Nanobody substitutions against a DUF3024 domain-containing protein

The target is a DUF3024 domain-containing protein from Pseudomonadota.

Target sequence: MSSVPDFTDSERWVVASALKERYGKDVETQDVETEIRLFTDDRELTVCPGIYWEDSDGCHFIVSKTGESRYRCMFFYRVLRRYSTGKEEYDNLGDCIVSLLRVQADHASTGEGKDAPY

Starting nanobody, numbered sequentially rather than by an antibody scheme: EVQLVESGGGLVQPGGSLTLSCAASGSTFIFSFDAWYRQAPGKKRELVAGILSAYMRVYMDSVKGRFTISRDNAKNSVYLQMNSLRAEDTAVYYCAAETDDDPKGNGPWYYWGQGTLVTVSS

A model of the two together, with the target as the first chain:
Amino acid sequence: MSSVPDFTDSERWVVASALKERYGKDVETQDVETEIRLFTDDRELTVCPGIYWEDSDGCHFIVSKTGESRYRCMFFYRVLRRYSTGKEEYDNLGDCIVSLLRVQADHASTGEGKDAPY
Amino acid sequence: EVQLVESGGGLVQPGGSLTLSCAASGSTFIFSFDAWYRQAPGKKRELVAGILSAYMRVYMDSVKGRFTISRDNAKNSVYLQMNSLRAEDTAVYYCAAETDDDPKGNGPWYYWGQGTLVTVSS
């Protein structure tokens, strides 16, 4: 089973900085383990480190490191309405986080989070 | 009406194991997205583990290596195998699931269970 090395201190600083700029305050994050089928032909999932946080409106965010300078991201409101930025994988963590936050902010401004009961 | 029913909770000693199950009652829906959450007294509900897609699972660091989420599509059930239990795992555990087979559906629908209590105490 292959695994991806953890986020570096520099990468963690990028995440923290982007979240502070977006929310105007420090945001608590949690480490998570993600298991991802990185390529369609893979027969096994790859263990990838992830960073997880929630915003005050109940949105969940995950950024996974899938390789050296390779990142994937998603947000969801519980298990329902999983959303992506439209790009499967990024080669720059700053670009990944900025896109993730921008797409989620656009979604929130349309009222999309009111589609279904909890 | 479809409901998710959790089972398998109970009182267990530290270091012990439990298997939680989550099954749909009332009809045969195929789950497409599954997660386990937990809520300890006085705390917010938190994600524990999830099957986010056919290609992705997630575990919070507090449970990685100890808990395993799985799905049995033939039984329309999702499981949480909990090993090496600790006092901090004490909580009500809820399953949540999404399906696109709901007869009324214009898209995915989601469901919550009523919860099953896990108490880890000596």

All structures and effects here come from computation, not from experiment.

The first mutant is p.Arg57Asn in CDR2, where the binder's arginine makes a backbone-to-backbone hydrogen bond with target Glu35. Relative to the starting design, the predicted interaction is neither stronger nor weaker, so the start remains the running best. Asparagine keeps that bond and adds another to Glu35, which may merely replace a bond to water.

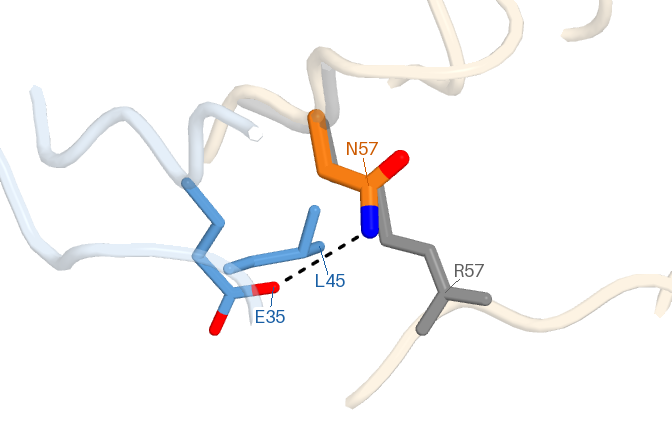
Close-up of p.Arg57Asn, with the old side chain gray, the new one orange, and target Glu35 and Leu45 blue. The close-ups each come from a single predicted structure, whose polar contacts are dashed; the discussion ignores those that don't recur across predictions.

Next, p.Arg57Trp puts a large ring at the same site opposite target Glu35. In the model it appears neutral and is not kept. Tryptophan retains the backbone bond and reaches target Leu45, while binder Met60 loses contact with target Val32 and Tyr52. The position probably tolerates different side chains because its main contact is through the backbone.

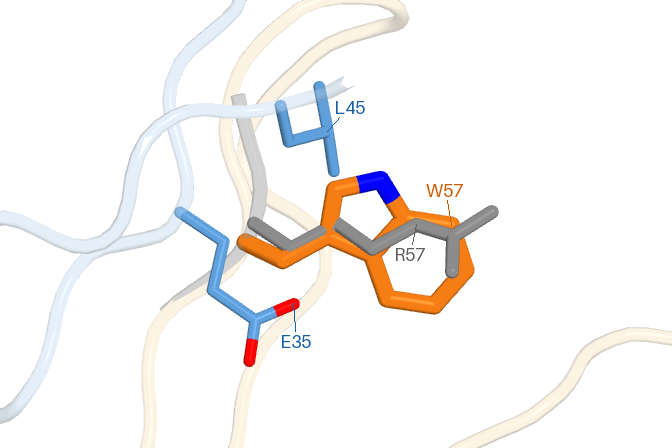
Close-up of p.Arg57Trp with target Glu35 and Leu45.

In p.Leu52Ile/p.Asp100Glu, the CDR2 leucine starts out against target Met74, its backbone bonded to target Arg82, while the CDR3 aspartate has no stable partner. The computed verdict is detrimental, and the pair is dropped. Neither new residue holds a contact, so the losses at position 52 are the likelier cause.

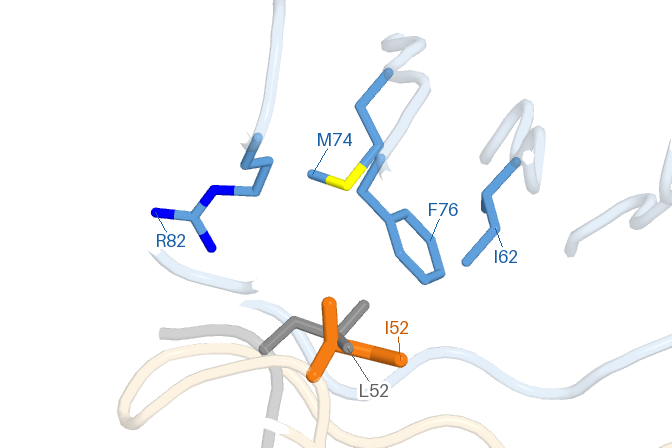
Close-up of p.Leu52Ile with target Ile62, Met74, Phe76 and Arg82.

The mutant p.Arg57Gln/p.Glu98Tyr changes the arginine paired with target Glu35 and a CDR3 glutamate resting on target Leu80. Relative to the running best, the predicted interaction is weaker. The binder cannot be placed reliably, so there are no contacts to show which substitution is responsible.

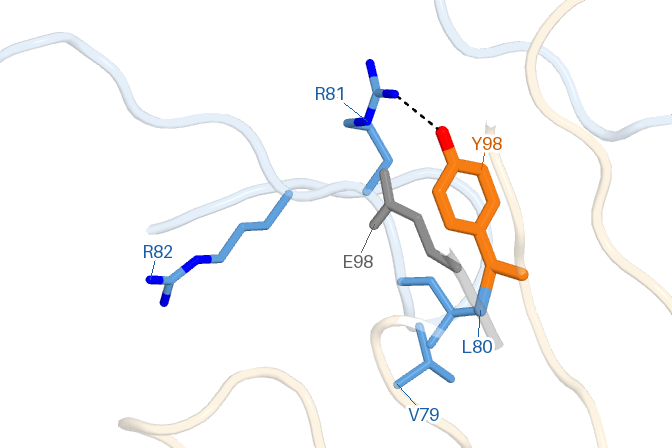
Close-up of p.Glu98Tyr with target Val79, Leu80, Arg81 and Arg82.

With p.Arg57Glu/p.Ala96Val, the same arginine changes alongside a CDR3 alanine that touches target Val79. This appears to compromise modelled binding, and the binding geometry becomes uncertain. Repulsion from target Glu35 or crowding by the larger valine could contribute, but neither is isolated.

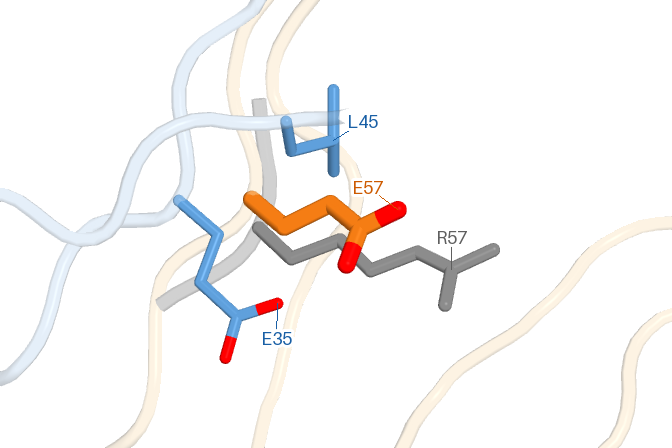
Close-up of p.Arg57Glu with target Glu35 and Leu45.

The triple p.Phe33Trp/p.Leu52Tyr/p.Met56Thr alters three hydrophobic residues. Phe33 in CDR1 touches target Val79 and Arg82, Leu52 touches target Met74, and Met56 in CDR2 lies across target Thr34, Ile36 and Met74. The predicted verdict is strongly detrimental. No dependable complex emerges, perhaps because enlarging two side chains while shrinking the third spoils the fit.

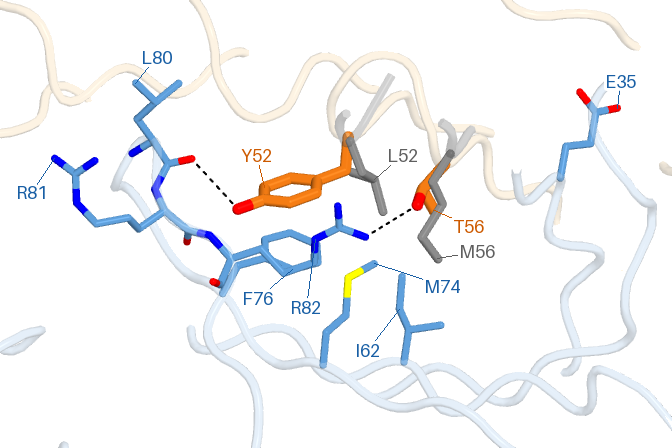
Close-up of p.Leu52Tyr/p.Met56Thr with target residues including Ile62, Met74 and Phe76.

In p.Tyr55Lys, the outgoing CDR2 tyrosine leans on target Arg37 and pairs with its backbone. The computed interaction is about as strong as that of the running best, which is still the start. Lysine preserves both contacts, suggesting that the aromatic ring is dispensable.

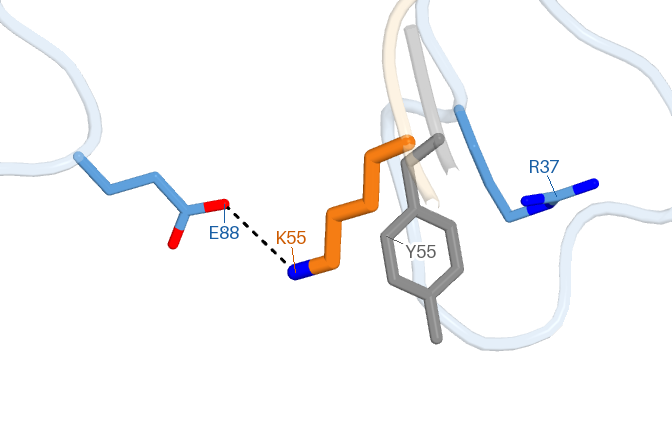
Close-up of p.Tyr55Lys with target Arg37 and Glu88.

The mutant p.Met56Ser/p.Tyr110Met replaces the methionine covering target Thr34, Ile36 and Met74, plus a CDR3 tyrosine that touches target Leu80, Ala116 and Pro117 and bonds to the backbone of Pro117 and Tyr118. It appears to weaken predicted binding, and no trustworthy arrangement is found. Serine is probably too small and polar for methionine's patch, though losing the tyrosine may also matter.

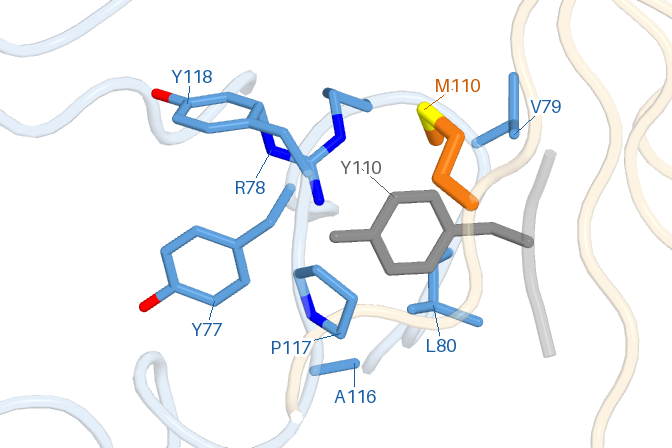
Close-up of p.Tyr110Met, overlaid on the earlier design's pose, with target residues including Leu80, Pro117 and Tyr118.

In p.Ser53Ile/p.Arg57Gln, a CDR2 serine that only grazes target Arg82 changes along with the arginine opposite target Glu35. The modelled verdict is detrimental. The complex is too uncertain to interpret, and although both mutants carrying Gln57 fare poorly, neither tests it alone.

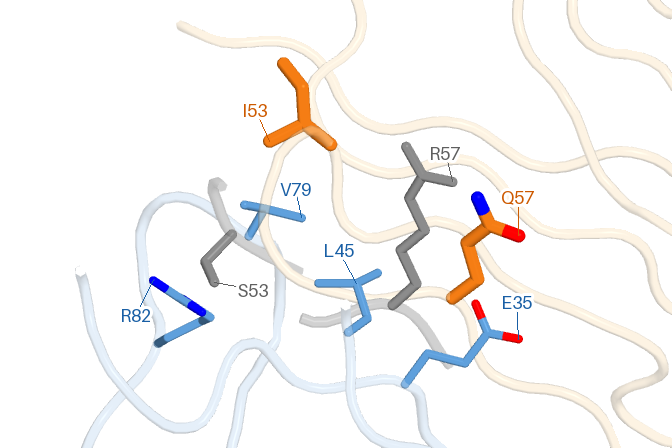
Close-up of p.Ser53Ile/p.Arg57Gln with target Glu35, Leu45, Val79 and Arg82.

Next is p.Leu52Thr/p.Met56Ile/p.Gly105Asp. The leucine and methionine both touch target Met74, while the CDR3 glycine has no lasting contact. Relative to the running best, the predicted interaction is much weaker. The binder's placement is unresolved, but two beta-branched replacements may cover the hydrophobic surface around Met74 poorly.

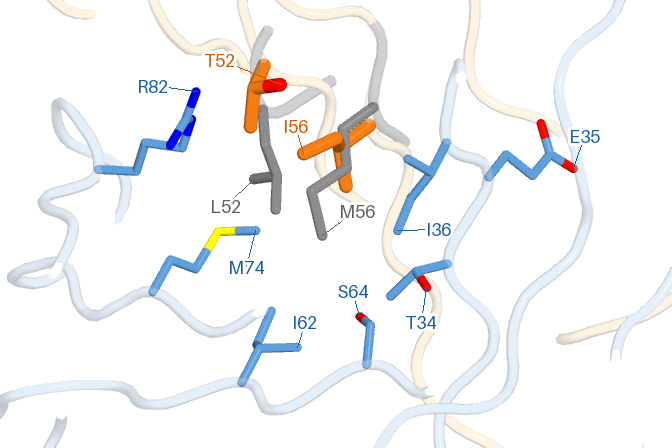
Close-up of p.Leu52Thr/p.Met56Ile with target residues including Thr34, Ile36 and Met74.

The mutant p.Leu52Ile/p.Tyr55Asp/p.Met56Phe changes the leucine on target Met74, the tyrosine on target Arg37 and the methionine on target Thr34, Ile36 and Met74. It appears to boost predicted binding and becomes the running best. Ile52 touches target Met74, Phe76 and Arg82, Asp55 adds a salt bridge to target Arg37, and Phe56 keeps methionine's partners while reaching target Ile62. Charge pairing and broader hydrophobic cover plausibly help, though the credit cannot be divided. Ile52 makes no stable contact in the earlier double mutant, so its fit may depend on its neighbors.

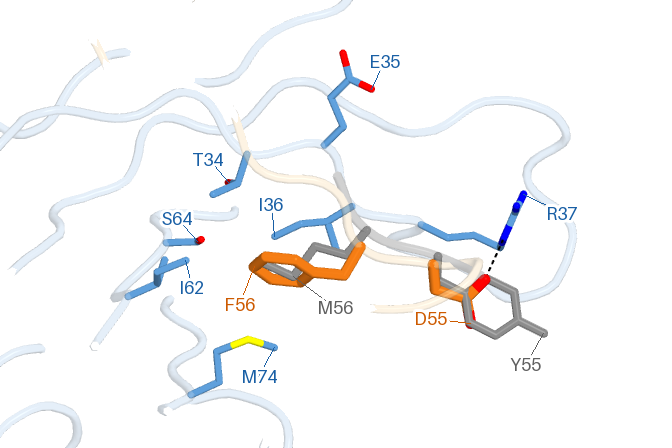
Close-up of p.Tyr55Asp/p.Met56Phe with target residues including Ile36, Arg37, Ile62 and Met74.

On that background comes p.Ser53Thr/p.Tyr59Arg/p.Tyr110Asn. Ser53 brushes target Arg82, Tyr59 in CDR2 pairs with the backbone of target Glu33, and Tyr110 now rests on target Val79. The computed verdict is inconsequential, and nothing is carried forward. The binder shifts, Arg59 forms salt bridges with target Glu33 and Glu35, and Asn110 has no stable partner, so gains and losses may cancel.

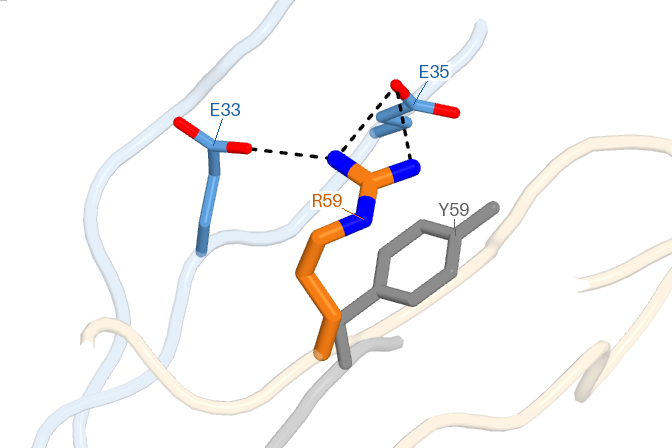
Close-up of p.Tyr59Arg with target Glu33 and Glu35.

In p.Phe33Tyr/p.Arg57Ile, the phenylalanine currently touches target Phe76 and Val79, and the arginine touches target Leu45 besides pairing with Glu35. The predicted interaction is stronger, making this the new running best. Tyr33 lies against target Leu80 and Arg81, Ile57 keeps both of arginine's contacts, and binder Glu98 gains a hydrogen bond to the Leu80 backbone. A better fit to this target loop could explain the gain, as could isoleucine's preference for strands.

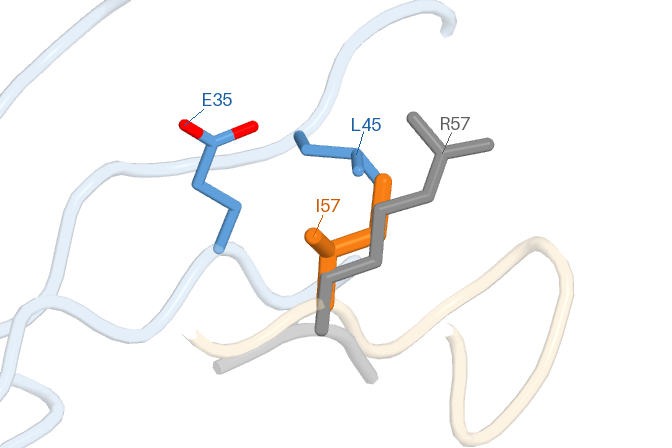
Close-up of p.Arg57Ile with target Glu35 and Leu45.

The substitution p.Tyr110Phe removes the hydroxyl from a ring now lying against target Arg78. It appears to compromise modelled binding and is dropped. The ring still meets Arg78, but binder Tyr33, Tyr37 and Ile52 each lose a contact with the same target loop, despite gains elsewhere. The hydroxyl may help position the binder indirectly.

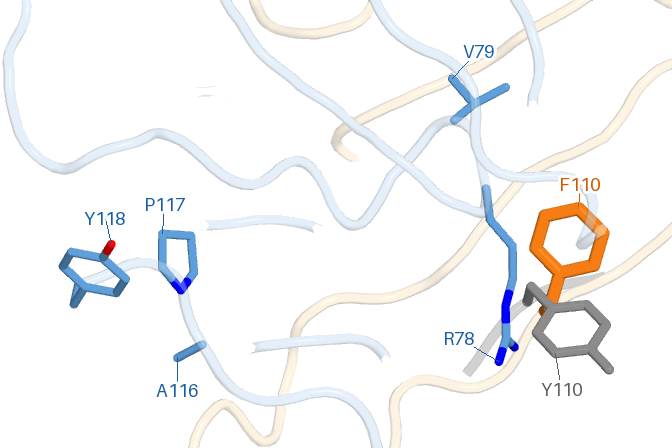
Close-up of p.Tyr110Phe with target residues including Arg78, Val79 and Tyr118.

In p.Ile57Thr/p.Glu98Tyr/p.Tyr110Phe, the isoleucine starts on target Leu45 and the tyrosine on target Arg78. The glutamate touches target Val79 and Arg81 and bonds to the backbone of Leu80 and Arg81. The predicted verdict is severely detrimental. Thr57 loses target Leu45, Phe110 moves to target Val79, and Tyr98 bonds to target Arg81 but gives up the backbone bonds. Several losses probably add up.

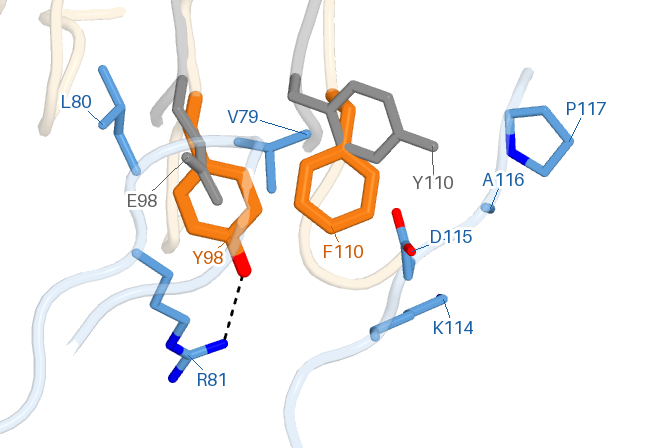
Close-up of p.Glu98Tyr/p.Tyr110Phe with target residues including Val79, Leu80 and Arg81.

Taken alone, p.Glu98Tyr replaces that same glutamate at target Val79, Leu80 and Arg81. Relative to the running best, the computed interaction is weaker. Tyrosine lies against Leu80 and Arg81 without bonding to their backbone, suggesting that bulk cannot replace a carboxylate suited to accepting backbone hydrogen bonds.

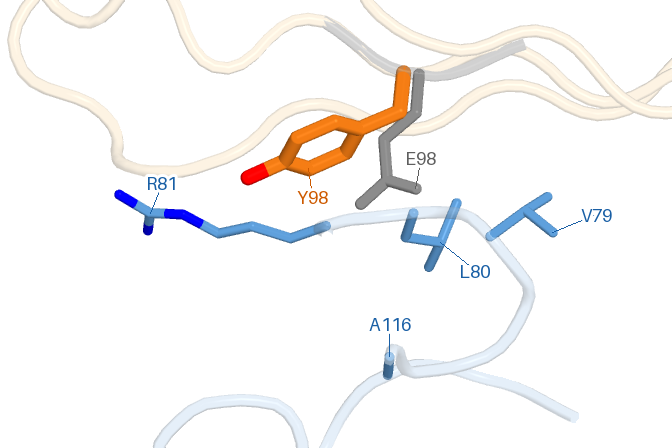
Close-up of p.Glu98Tyr with target Val79, Leu80, Arg81 and Ala116.

With p.Tyr59Asn, the residue replaced is the backbone partner of target Glu33. Predicted binding appears to suffer greatly. Asparagine keeps that pairing and even bonds to target Glu35, so the local contacts do not explain the result. Elsewhere, binder Tyr33 loses target Arg81 and binder Tyr37 loses its bond to target Val79, hinting that a large side chain at position 59 helps seat the binder.

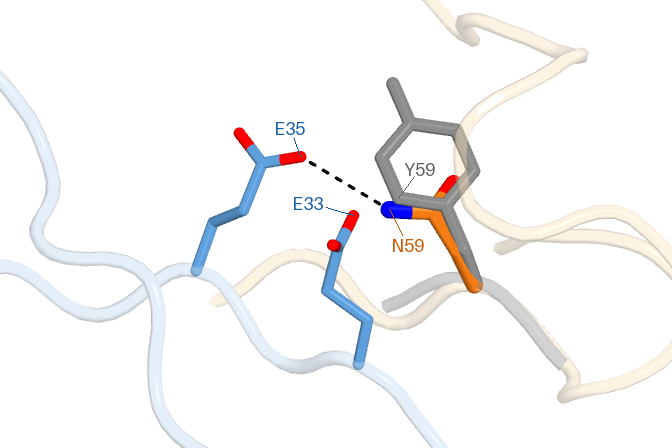
Close-up of p.Tyr59Asn with target Glu33 and Glu35.

The mutant p.Ala35Asp/p.Phe56Met changes a CDR1 alanine in slight contact with target Val79 and the phenylalanine on target Thr34, Ile36 and Met74. The modelled verdict is strongly detrimental. Asp35 forms a salt bridge with target Arg78, but the binder shifts, other loop contacts disappear, and Met56 trades target Thr34 for Ile62. A charge beside hydrophobic Val79 may be costly, as may losing the ring.

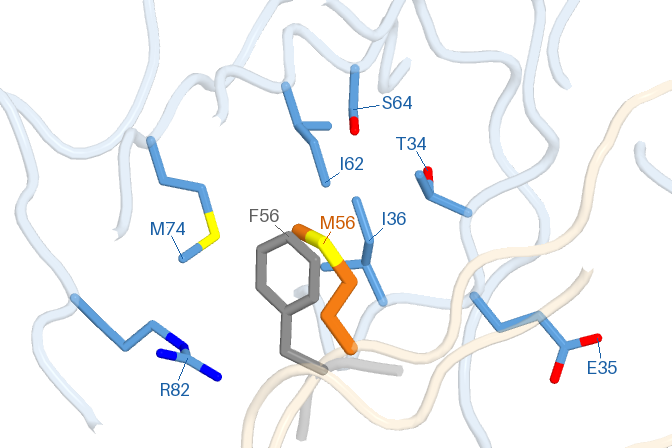
Close-up of p.Phe56Met with target residues including Thr34, Ile36, Ile62 and Met74.

The substitution p.Ser53Asn changes a CDR2 serine that now has no persistent target contact. Relative to the running best, the predicted interaction is stronger, and the change is kept. Asparagine has no stable partner either, so the effect is presumably indirect, perhaps through the shape of CDR2. Binder Ala54 gains a backbone bond to target Arg37, binder Phe56 reaches target Leu80 and binder Tyr33 reaches target Val79, although some other contacts are lost.

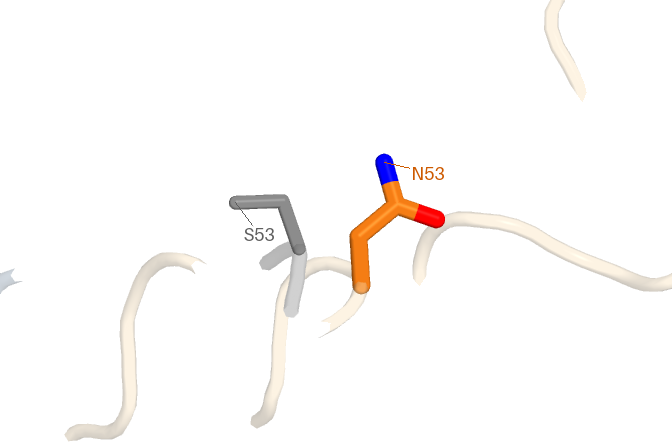
Close-up of p.Ser53Asn, with no target residue near enough to be drawn.

That mutant is the best overall and is predicted to bind far better than the start. It carries p.Phe33Tyr/p.Leu52Ile/p.Ser53Asn/p.Tyr55Asp/p.Met56Phe/p.Arg57Ile.

Final sequence: EVQLVESGGGLVQPGGSLTLSCAASGSTFIFSYDAWYRQAPGKKRELVAGIINADFIVYMDSVKGRFTISRDNAKNSVYLQMNSLRAEDTAVYYCAAETDDDPKGNGPWYYWGQGTLVTVSS

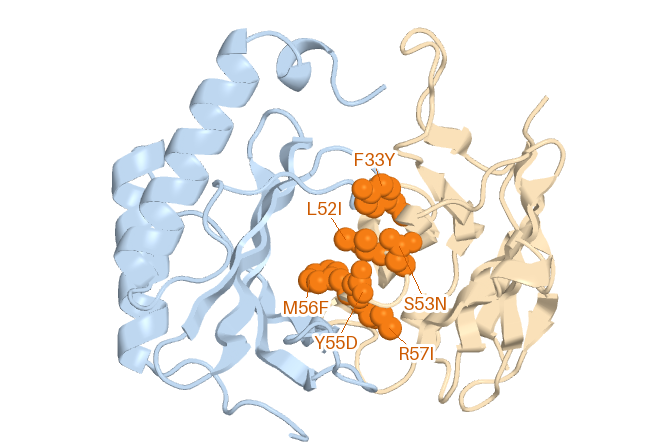
The final complex, with the target pale blue, the binder pale orange and side chains that differ from the start as orange spheres.

The predictions favor a binder whose residues 55, 57, 59 and 61 pair backbone to backbone with target Arg37, Glu35, Glu33 and Asp31. Along this stretch, the preferred binder has an acidic residue at 55 for target Arg37, phenylalanine at 56 over target Thr34, Ile36 and Met74, and isoleucine at the fairly tolerant position 57, although these choices only arrive in combinations. Binder Val58 and Met60 add hydrophobic contact around target Val32. A large residue such as tyrosine seems to suit position 59, and asparagine is favored at 53 despite lacking a stable contact.

Against the target loop from Arg78 to Arg82, the models favor binder tyrosines at 33 and 110, an aliphatic side chain at 52 and glutamate at 98, with binder Asp100 forming a salt bridge to target Arg81. Single substitutions argue against Asn59, Tyr98 and Phe110 in the binder. Combined ones caution, less firmly, against small or beta-branched residues at 56, threonine or tyrosine at 52, and aspartate at 35. A new hydrogen bond or salt bridge does not by itself ensure better predicted binding, especially when existing contacts are lost along the way.